# Designing a Minibinder for a Sel1 Repeat Family Protein

The target is a Sel1 repeat family protein from Gammaproteobacteria.

Target sequence: MISFRTILTSCFLLFSFALQADFEEGEEANRKGDRATAFKEFQAASQAGDTRAYSKLGSMYLYGLGTETNYPMAYVWFALGMQAGDRYAERFRDTAAAAMPLEQIRHAEELLSEYQAKLGLPEPASK

Starting minibinder sequence: SEEIIETLKEVLKEMGWILQLKMEEEEEEEEEEEEPEELEEEVEKMIEAAQEIFQILLFMQKQQ

This is the structural model for those sequences.
Amino acid sequence: MISFRTILTSCFLLFSFALQADFEEGEEANRKGDRATAFKEFQAASQAGDTRAYSKLGSMYLYGLGTETNYPMAYVWFALGMQAGDRYAERFRDTAAAAMPLEQIRHAEELLSEYQAKLGLPEPASK
Amino acid sequence: SEEIIETLKEVLKEMGWILQLKMEEEEEEEEEEEEPEELEEEVEKMIEAAQEIFQILLFMQKQQ
Repeated sequence: MISFRTILTSCFLLFSFALQADFEEGEEANRKGDRATAFKEFQAASQAGDTRAYSKLGSMYLYGLGTETNYPMAYVWFALGMQAGDRYAERFRDTAAAAMPLEQIRHAEELLSEYQAKLGLPEPASK
Repeated sequence: SEEIIETLKEVLKEMGWILQLKMEEEEEEEEEEEEPEELEEEVEKMIEAAQEIFQILLFMQKQQ
């Protein structure tokens, strides 16, 4: 006799594995050099809340991997990676900032606030 | 020149891709509680090199 708790636990574990599949597919595509697929899978992983994808997206926007170079978006995704604890994200965010005039950085910070709201994250503390 | 700028962009694109692969390898070793000093130092040196090339690119673009 299978209990209701056992069924719920099994469903939760299967759901958790499905959420991680996008990130792993992104990494596999990246190892094969399929940058368009890697970008697509890392986007999907980020929308599902997989924080490991944040700095991956930042790097792809910064260097034009699988997408066009976009310094405001690189700034946004590396800032999210910082919030998630990525050890390299702050340096890459600052690299993206160096490519932008101050007003464009302000625009990127507005975009960051929008993405934090979409992802259910608190806004970073001021300074 | 524009030729140098395009070359720097291509170098940065390739270095960015290699960095992603090396950082993936570093994350896997950290999960296994094995973190060779050589890989971490290699990643740090590649980040520094990419940043220097990026600064040169920005300087060249501003000279146009």

All structures and binding outcomes described here were computed, not measured in a laboratory.

## 1. G16W

The starting design served as the first running best. Its Gly16, in helix 1, made only slight contact with the target's Ser59, Tyr63 and Leu65. The replacement put a large aromatic side chain there.

This design was predicted to bind far more weakly, so Gly16 stayed. The model gave no reliable placement of the new binder, and so no new contacts to read. Tryptophan's bulk was probably too much for a position where glycine sat close to the target.

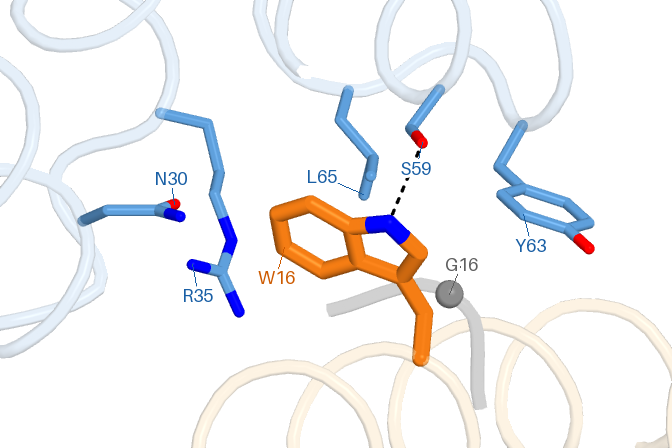
Close-up of G16W, with the old side chain in gray, the new one in orange and the target's Ser59, Tyr63 and Leu65 among the residues in blue. In every panel, a dashed line is a polar contact in that particular model; the text goes by what most predictions agree on, which may be fewer bonds.

## 2. E14D, L19F, E27R, F54N

Three replacements fell in helix 1. Glu14 formed a salt bridge with the target's Arg35, Leu19 lightly touched Tyr63 and Phe92, and the binder's Glu27 sat near the target's Glu27, a like charge. In helix 2, Phe54 packed against the target's Leu62, Tyr71, Thr95 and Ala99.

Together they were predicted to be very harmful, and none was kept. The binding arrangement could not be modelled with confidence, so the cause cannot be assigned. Polar asparagine may have suited Phe54's largely apolar surroundings poorly.

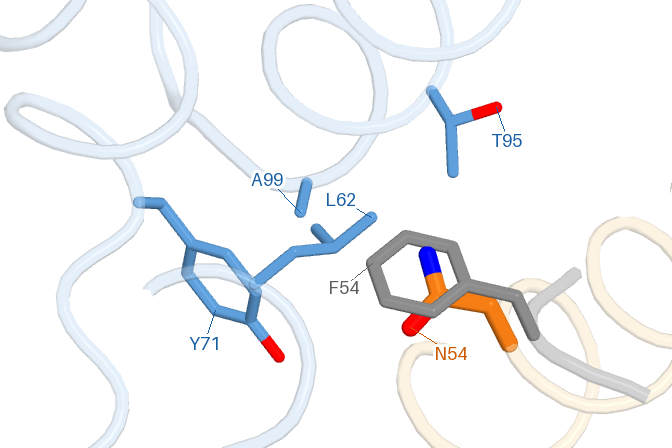
Close-up of F54N beside the target's Leu62, Tyr71, Thr95 and Ala99.

## 3. Q20M, M23N, I47M, Q51E

In helix 1, Gln20 hydrogen-bonded to the target's Asn30 and to the backbone of Lys56, and packed on Ser59; Met23 packed on Tyr88 and Phe92. In helix 2, Ile47 also packed on Tyr88 and Phe92, while Gln51 hydrogen-bonded to Thr95.

Predicted binding was about unchanged, and the running best stayed as it was. Met20 packed on Lys56, Ser59 and Met60, Asn23 kept only Tyr88, Met47 added Arg91, and Glu51 exchanged its hydrogen bond for a salt bridge with Arg91. Gains and losses may have offset one another, but this group cannot show which replacement did what.

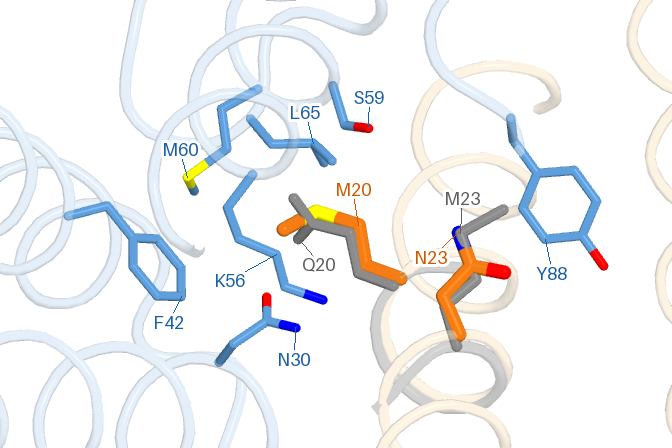
Close-up of Q20M and M23N near the target's Lys56, Ser59, Met60 and Tyr88.

## 4. E44P

Glu44, in helix 2, formed a salt bridge with the target's Arg91. The single replacement removed that charge.

The design ranked worse, and Glu44 was retained. Pro44 only grazed Tyr88 and Arg91. The lost charge pair is a likely reason, though proline also tends to disrupt helices, so the two effects cannot be separated.

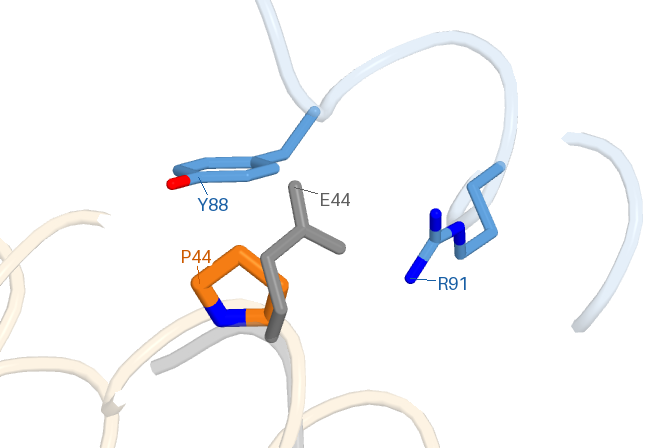
Close-up of E44P beside the target's Tyr88 and Arg91.

## 5. Q55F

Gln55, in helix 2, had only a marginal contact with the target's Ala98. Phenylalanine offered a larger, apolar side chain.

The replacement was predicted to be harmless but no improvement, so it was not carried forward. Phe55 did pack on Ala98, and elsewhere the binder's Glu27 gained a salt bridge with the target's Lys56. Alanine is small, which may explain why the extra packing counted for little.

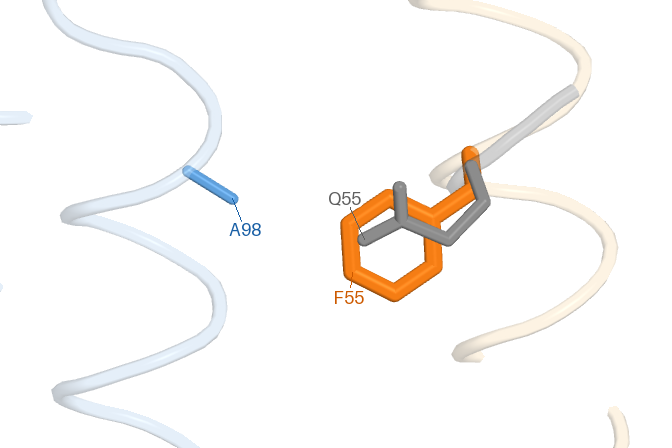
Close-up of Q55F beside the target's Ala98.

## 6. F54L

This design tested Phe54 alone. In the running best, it packed on the target's Leu62, Tyr71, Thr95 and Ala99.

Predicted binding was weaker, and Phe54 stayed. Leu54 made only light contact with Leu62, Tyr71 and Thr95. Nearby, the binder's Ala50 gained packing on Tyr63, while Leu58 lost its packing on Ala98. Leucine is apolar too, so the smaller size and missing aromatic ring probably mattered.

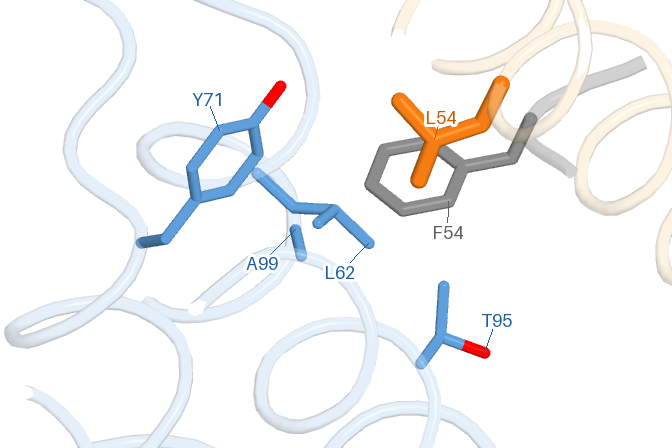
Close-up of F54L near the target's Leu62, Tyr71, Thr95 and Ala99.

## 7. M23V

Met23, in helix 1, packed on two aromatic target residues, Tyr88 and Phe92. Valine kept the apolar character but shortened the side chain.

It was predicted to weaken binding greatly, so Met23 remained. Val23 still packed on Tyr88 but no longer on Phe92. The shorter side chain probably covered too little of this aromatic patch, although the size of the drop seems large for one lost contact.

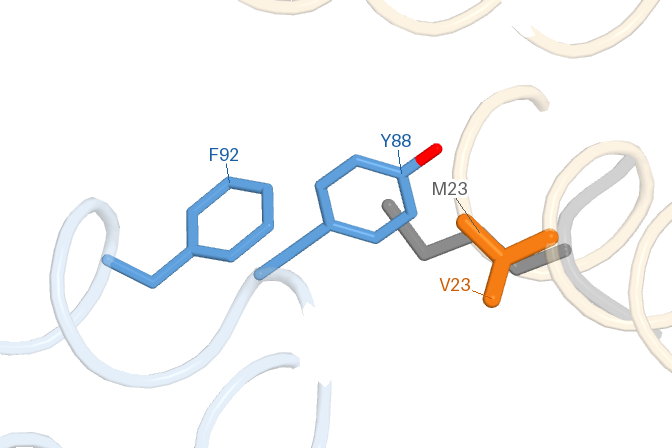
Close-up of M23V beside the target's Tyr88 and Phe92.

## 8. L12I, E14W, E30L, I47A

In helix 1, Leu12 packed on the target's Tyr63, while Glu14 and Glu30 formed salt bridges with Arg35 and Arg87. In helix 2, Ile47 packed on Tyr88 and Phe92.

The combination ranked far worse, and all four replacements were dropped. No trustworthy interface emerged from the model. Losing two acids opposite arginines, along with the bulk of Ile47, may have contributed, but the shares are unknown.

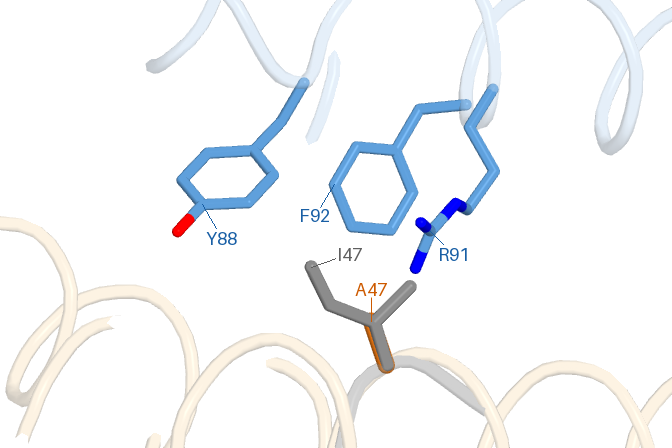
Close-up of I47A near the target's Tyr88, Arg91 and Phe92.

## 9. M23Q, E24R, E35R, E44N

Met23 packed on the target's Tyr88 and Phe92. Glu24, also in helix 1, formed a salt bridge with Arg31 and packed on Glu27 and Arg31, despite the like charge of Glu27. Glu35, in the loop between the helices, had no lasting target contact, and Glu44 in helix 2 paired with Arg91.

Predicted binding was far weaker, and the running best was unchanged. Again, the new contacts could not be resolved. The loss of acids facing Arg31 and Arg91 is a plausible contributor, not a proven one.

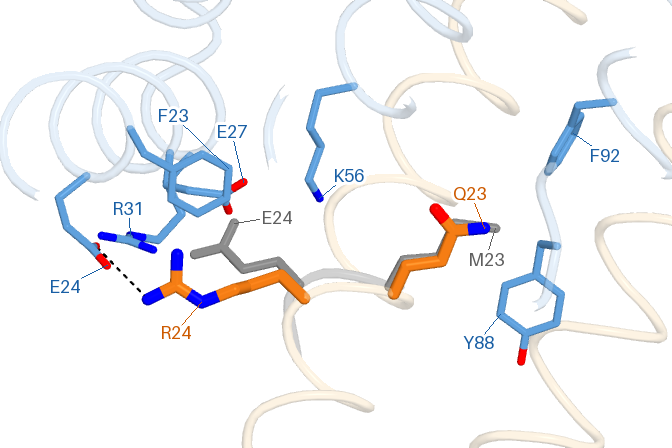
Close-up of E24R and M23Q near the target's Glu27, Arg31, Tyr88 and Phe92.

## 10. Q20M

Here Q20M, seen earlier within a group, was made alone. Gln20 hydrogen-bonded to the target's Asn30 and the Lys56 backbone, and packed on Ser59.

The replacement was predicted to strengthen binding and was carried forward. Met20 packed on Lys56, Ser59 and Met60, giving up both hydrogen bonds. Elsewhere, Trp17 gained a hydrogen bond to Asn30, and the binder's Glu27 a salt bridge with Lys56. Broader apolar contact, including Met60, probably outweighed the lost polar bonds.

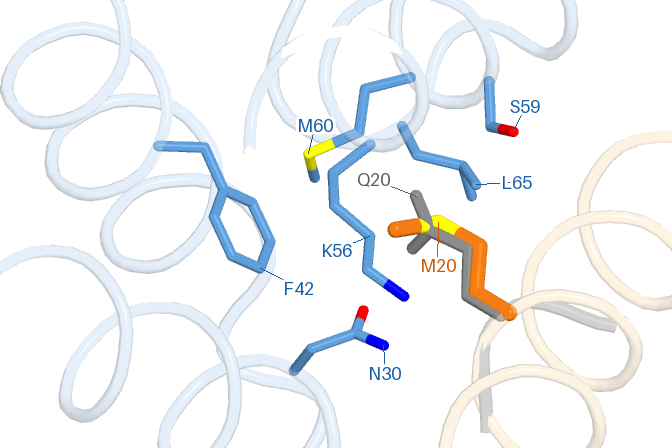
Close-up of Q20M near the target's Asn30, Lys56, Ser59 and Met60.

## 11. L12I, E14N, E24D, E40D

With Met20 in place, this design changed four more positions. In helix 1, Leu12 packed on the target's Tyr63, Glu14 paired with Arg35, and Glu24 paired with Arg31 close to the target's Glu27. In helix 2, Glu40 paired with Arg87.

Together they were predicted to be very harmful, and none was kept. Ile12 still packed on Tyr63, but Asn14 made only weak contact with Arg35, and Asp40 lost the target altogether. Asp24 switched to Lys56, displacing the salt bridge from the binder's Glu27. The weakened charge pairing is a reasonable suspect, with no single replacement isolated.

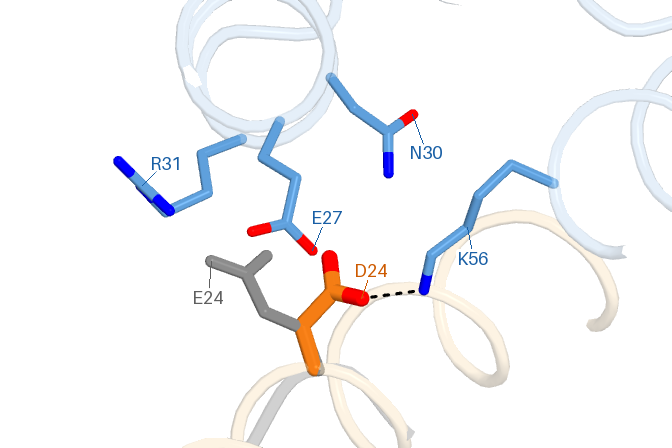
Close-up of E24D near the target's Glu27, Arg31 and Lys56.

## 12. G16Y

Gly16 came up again, still lightly touching the target's Tyr63 and Leu65. Tyrosine brought a large ring with a polar group.

The design ranked far worse, and Gly16 stayed. Yet Tyr16 hydrogen-bonded to Ser59 and packed on Ser59, Tyr63, Leu65 and Phe92. Meanwhile, Trp17 lost its hydrogen bond to Asn30 and its packing on Arg35 and Leu65. The bulky residue probably gained its contacts at its neighbor's expense.

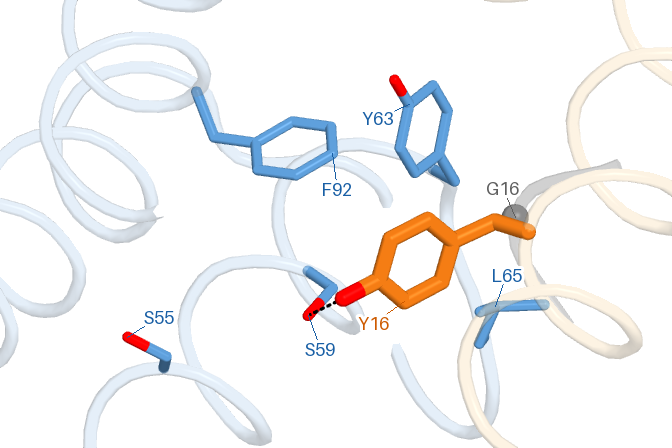
Close-up of G16Y near the target's Ser59, Tyr63, Leu65 and Phe92.

## 13. E26L

Glu26, in helix 1, formed a salt bridge with the target's Arg87, and hydrogen-bonded to and packed on Tyr88. Leucine removed both the charge and the polar group.

Predicted binding was stronger, so E26L joined Q20M in the running best. Leu26 kept only its packing on Tyr88. An apolar side chain may simply suit that aromatic ring better, while the binder's Glu30 and Glu40 could still pair with Arg87.

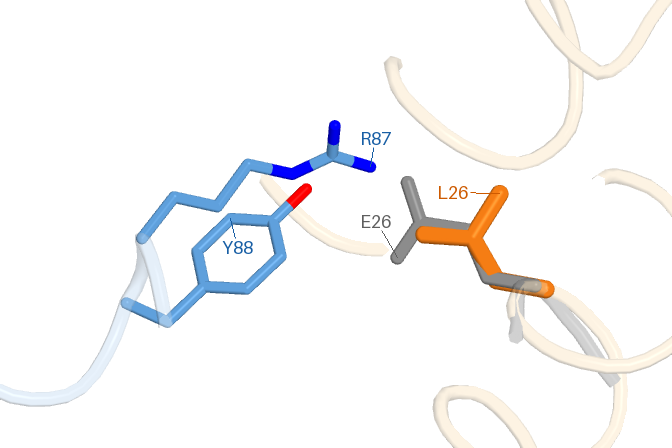
Close-up of E26L beside the target's Arg87 and Tyr88.

## 14. K13R, E40A, F54D, L58I

Lys13, in helix 1, packed on the target's Leu65. In helix 2, Glu40 paired with Arg87, Phe54 packed on Leu62, Tyr71, Thr95 and Ala99, and Leu58 packed on Ala98 and Ala99.

The group was predicted to bind far more weakly and was discarded. Arg13 kept Leu65, Ala40 only brushed Tyr88, Asp54 retained faint contacts, and Ile58 kept Ala99 alone. A charged side chain in Phe54's place is a likely problem, but the other changes may have contributed.

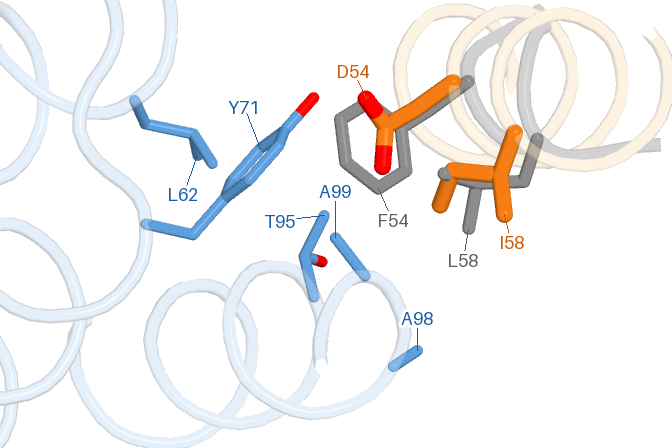
Close-up of F54D and L58I near the target's Tyr71, Thr95, Ala98 and Ala99.

## 15. I47M

This design isolated a replacement seen earlier in a group. In the running best, Ile47 packed on the target's Tyr88, Arg91 and Phe92.

The change was predicted to weaken binding, and Ile47 was kept. Met47 packed on the same three residues, so the contacts do not explain the result.

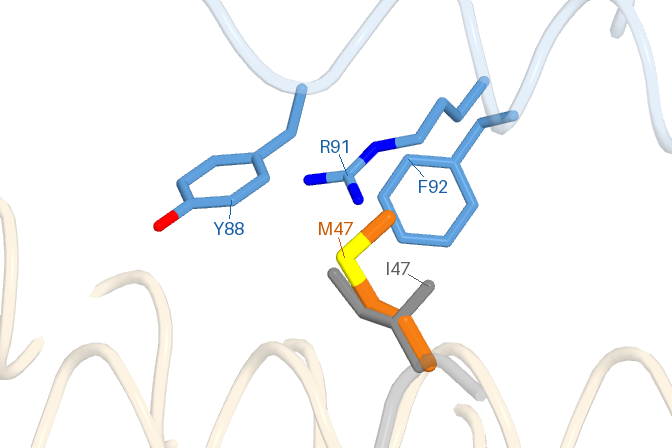
Close-up of I47M near the target's Tyr88, Arg91 and Phe92.

## 16. E14D

Glu14 formed a salt bridge with the target's Arg35. Aspartate kept the negative charge on a side chain one carbon shorter.

Predicted binding hardly moved, and Glu14 stayed in the running best. Asp14 reached Arg35 only weakly, without the salt bridge. That pairing may therefore add little to the predicted binding.

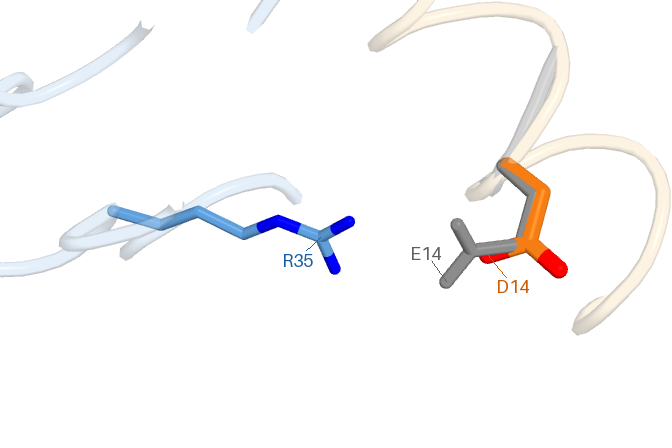
Close-up of E14D beside the target's Arg35.

## 17. W17Y, E24Q, E32D, V43I

Trp17, in helix 1, hydrogen-bonded to the target's Asn30, including its backbone, and packed on Gly33, Arg35 and Leu65. Glu24 paired with Arg31 near the target's Glu27, Glu32 had no steady contact, and Val43 in helix 2 packed on Tyr88.

The four together ranked about level with the running best and were not adopted. Tyr17 hydrogen-bonded to the backbone of Asn30 and Gly33 and kept its packing. Gln24 lost the salt bridge but hydrogen-bonded to the backbone of Glu27, and the binder's Glu28 took up pairing with Arg31. Leu21 lost its packing on Arg31, while Ile43 still packed on Tyr88. Such substitutions may have balanced out.

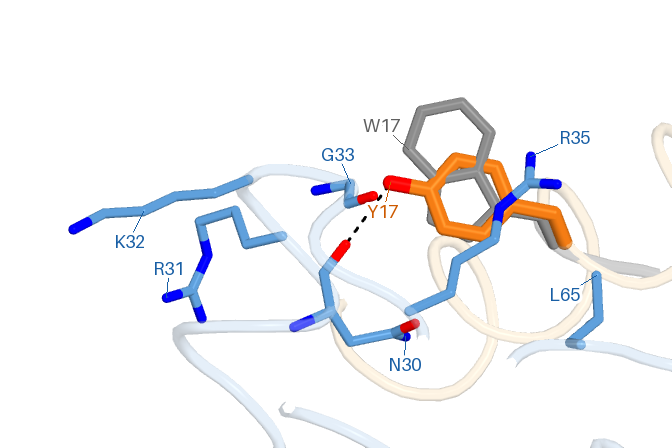
Close-up of W17Y near the target's Asn30, Gly33, Arg35 and Leu65.

## 18. E14M, L21K, E24D, F54Q

In helix 1, Glu14 paired with the target's Arg35, Leu21 packed on Arg31, and Glu24 paired with Arg31. In helix 2, Phe54 packed on Leu62, Tyr71, Thr95 and Ala99.

This combination was predicted to be very harmful, and the running best stood. Met14 lost steady contact, Lys21 and Gln54 touched their former partners only lightly, and Asp24 paired with Lys56 instead. Trp17 also lost its packing on Gly33 and Leu65. Lysine near Arg31 brought like charges together, and glutamine replaced an aromatic ring; either may have hurt.

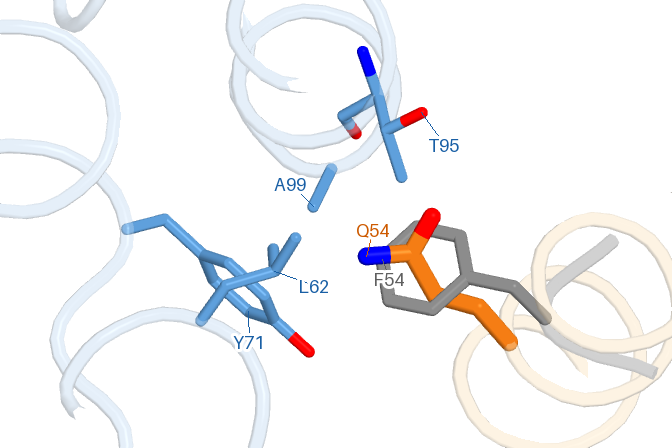
Close-up of F54Q near the target's Leu62, Tyr71, Thr95 and Ala99.

## 19. W17Y, K22L, M23F, V43I

W17Y and V43I returned with two new partners. Trp17 hydrogen-bonded to the target's Asn30 and packed on Gly33, Arg35 and Leu65; Val43 packed on Tyr88. Lys22, in helix 1, had no steady target contact, and Met23 packed on Tyr88 and Phe92.

The design was predicted to bind more tightly, and all four replacements were carried forward. Tyr17 kept a hydrogen bond to the Asn30 backbone and packed on Asn30, Gly33, Arg35 and Leu65. Phe23 and Ile43 kept their predecessors' partners, and Leu22 still had none. An aromatic Phe23 against Tyr88 and Phe92 is a plausible source of the gain, but the group does not isolate it.

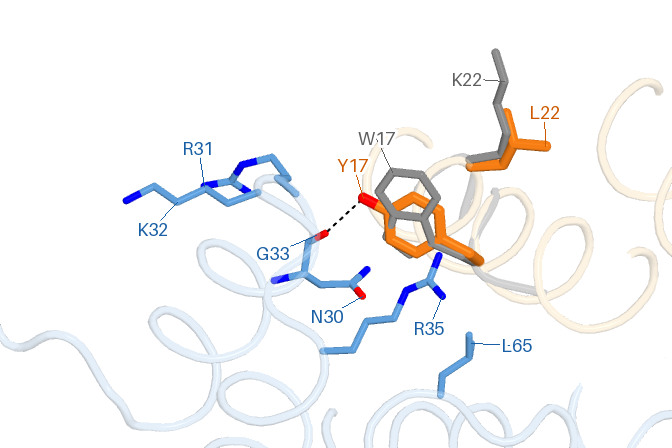
Close-up of W17Y and K22L near the target's Asn30, Gly33, Arg35 and Leu65.

## The final sequence

The last design was the overall best, combining Q20M, E26L, W17Y, K22L, M23F and V43I. It was predicted to bind far more tightly than the starting design.

Final minibinder sequence: SEEIIETLKEVLKEMGYILMLLFEELEEEEEEEEEPEELEEEIEKMIEAAQEIFQILLFMQKQQ

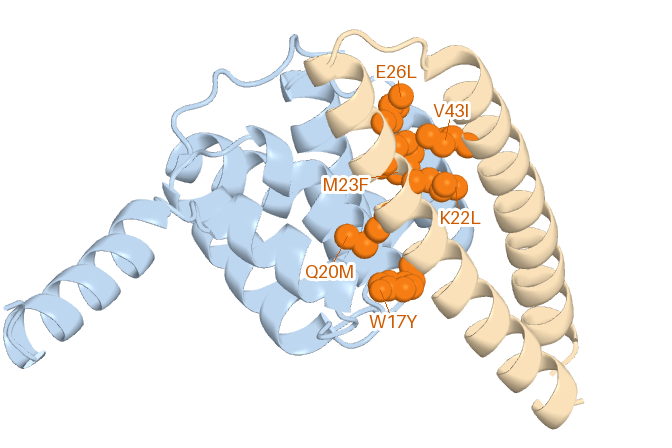
The whole final complex, with the target in pale blue, the binder in pale orange and the side chains that differ from the start as orange spheres.

## What this target wants from a binder

The predictions favor an apolar core facing the target's Tyr88 and Phe92. Position 23 needs a long or aromatic apolar side chain: valine alone was very harmful, while phenylalanine was accepted within a helpful group. Leucine suits position 26, and isoleucine was preferred to methionine at 47, for reasons the contacts do not show.

Position 54 favors phenylalanine, against Tyr71, Thr95 and Ala99. Leucine alone was worse, and the polar or charged replacements all appeared in groups that fared far worse. Methionine fits position 20, beside Lys56, Ser59 and Met60. Position 17 accepted tryptophan or tyrosine, both able to pack and hydrogen-bond near Asn30.

Around this core, acids suit the target's arginines. Glu44 opposite Arg91 has the clearest support, though its only solo test used proline. Glu30 and Glu40 opposite Arg87 are sensible to keep, but were changed only in groups. The salt bridge from Glu14 to Arg35 looks dispensable, since aspartate did about as well.

Above all, the predictions advise against large aromatic residues at position 16, where both tested were far worse than glycine. New contacts there did not make up for what the neighboring residue lost.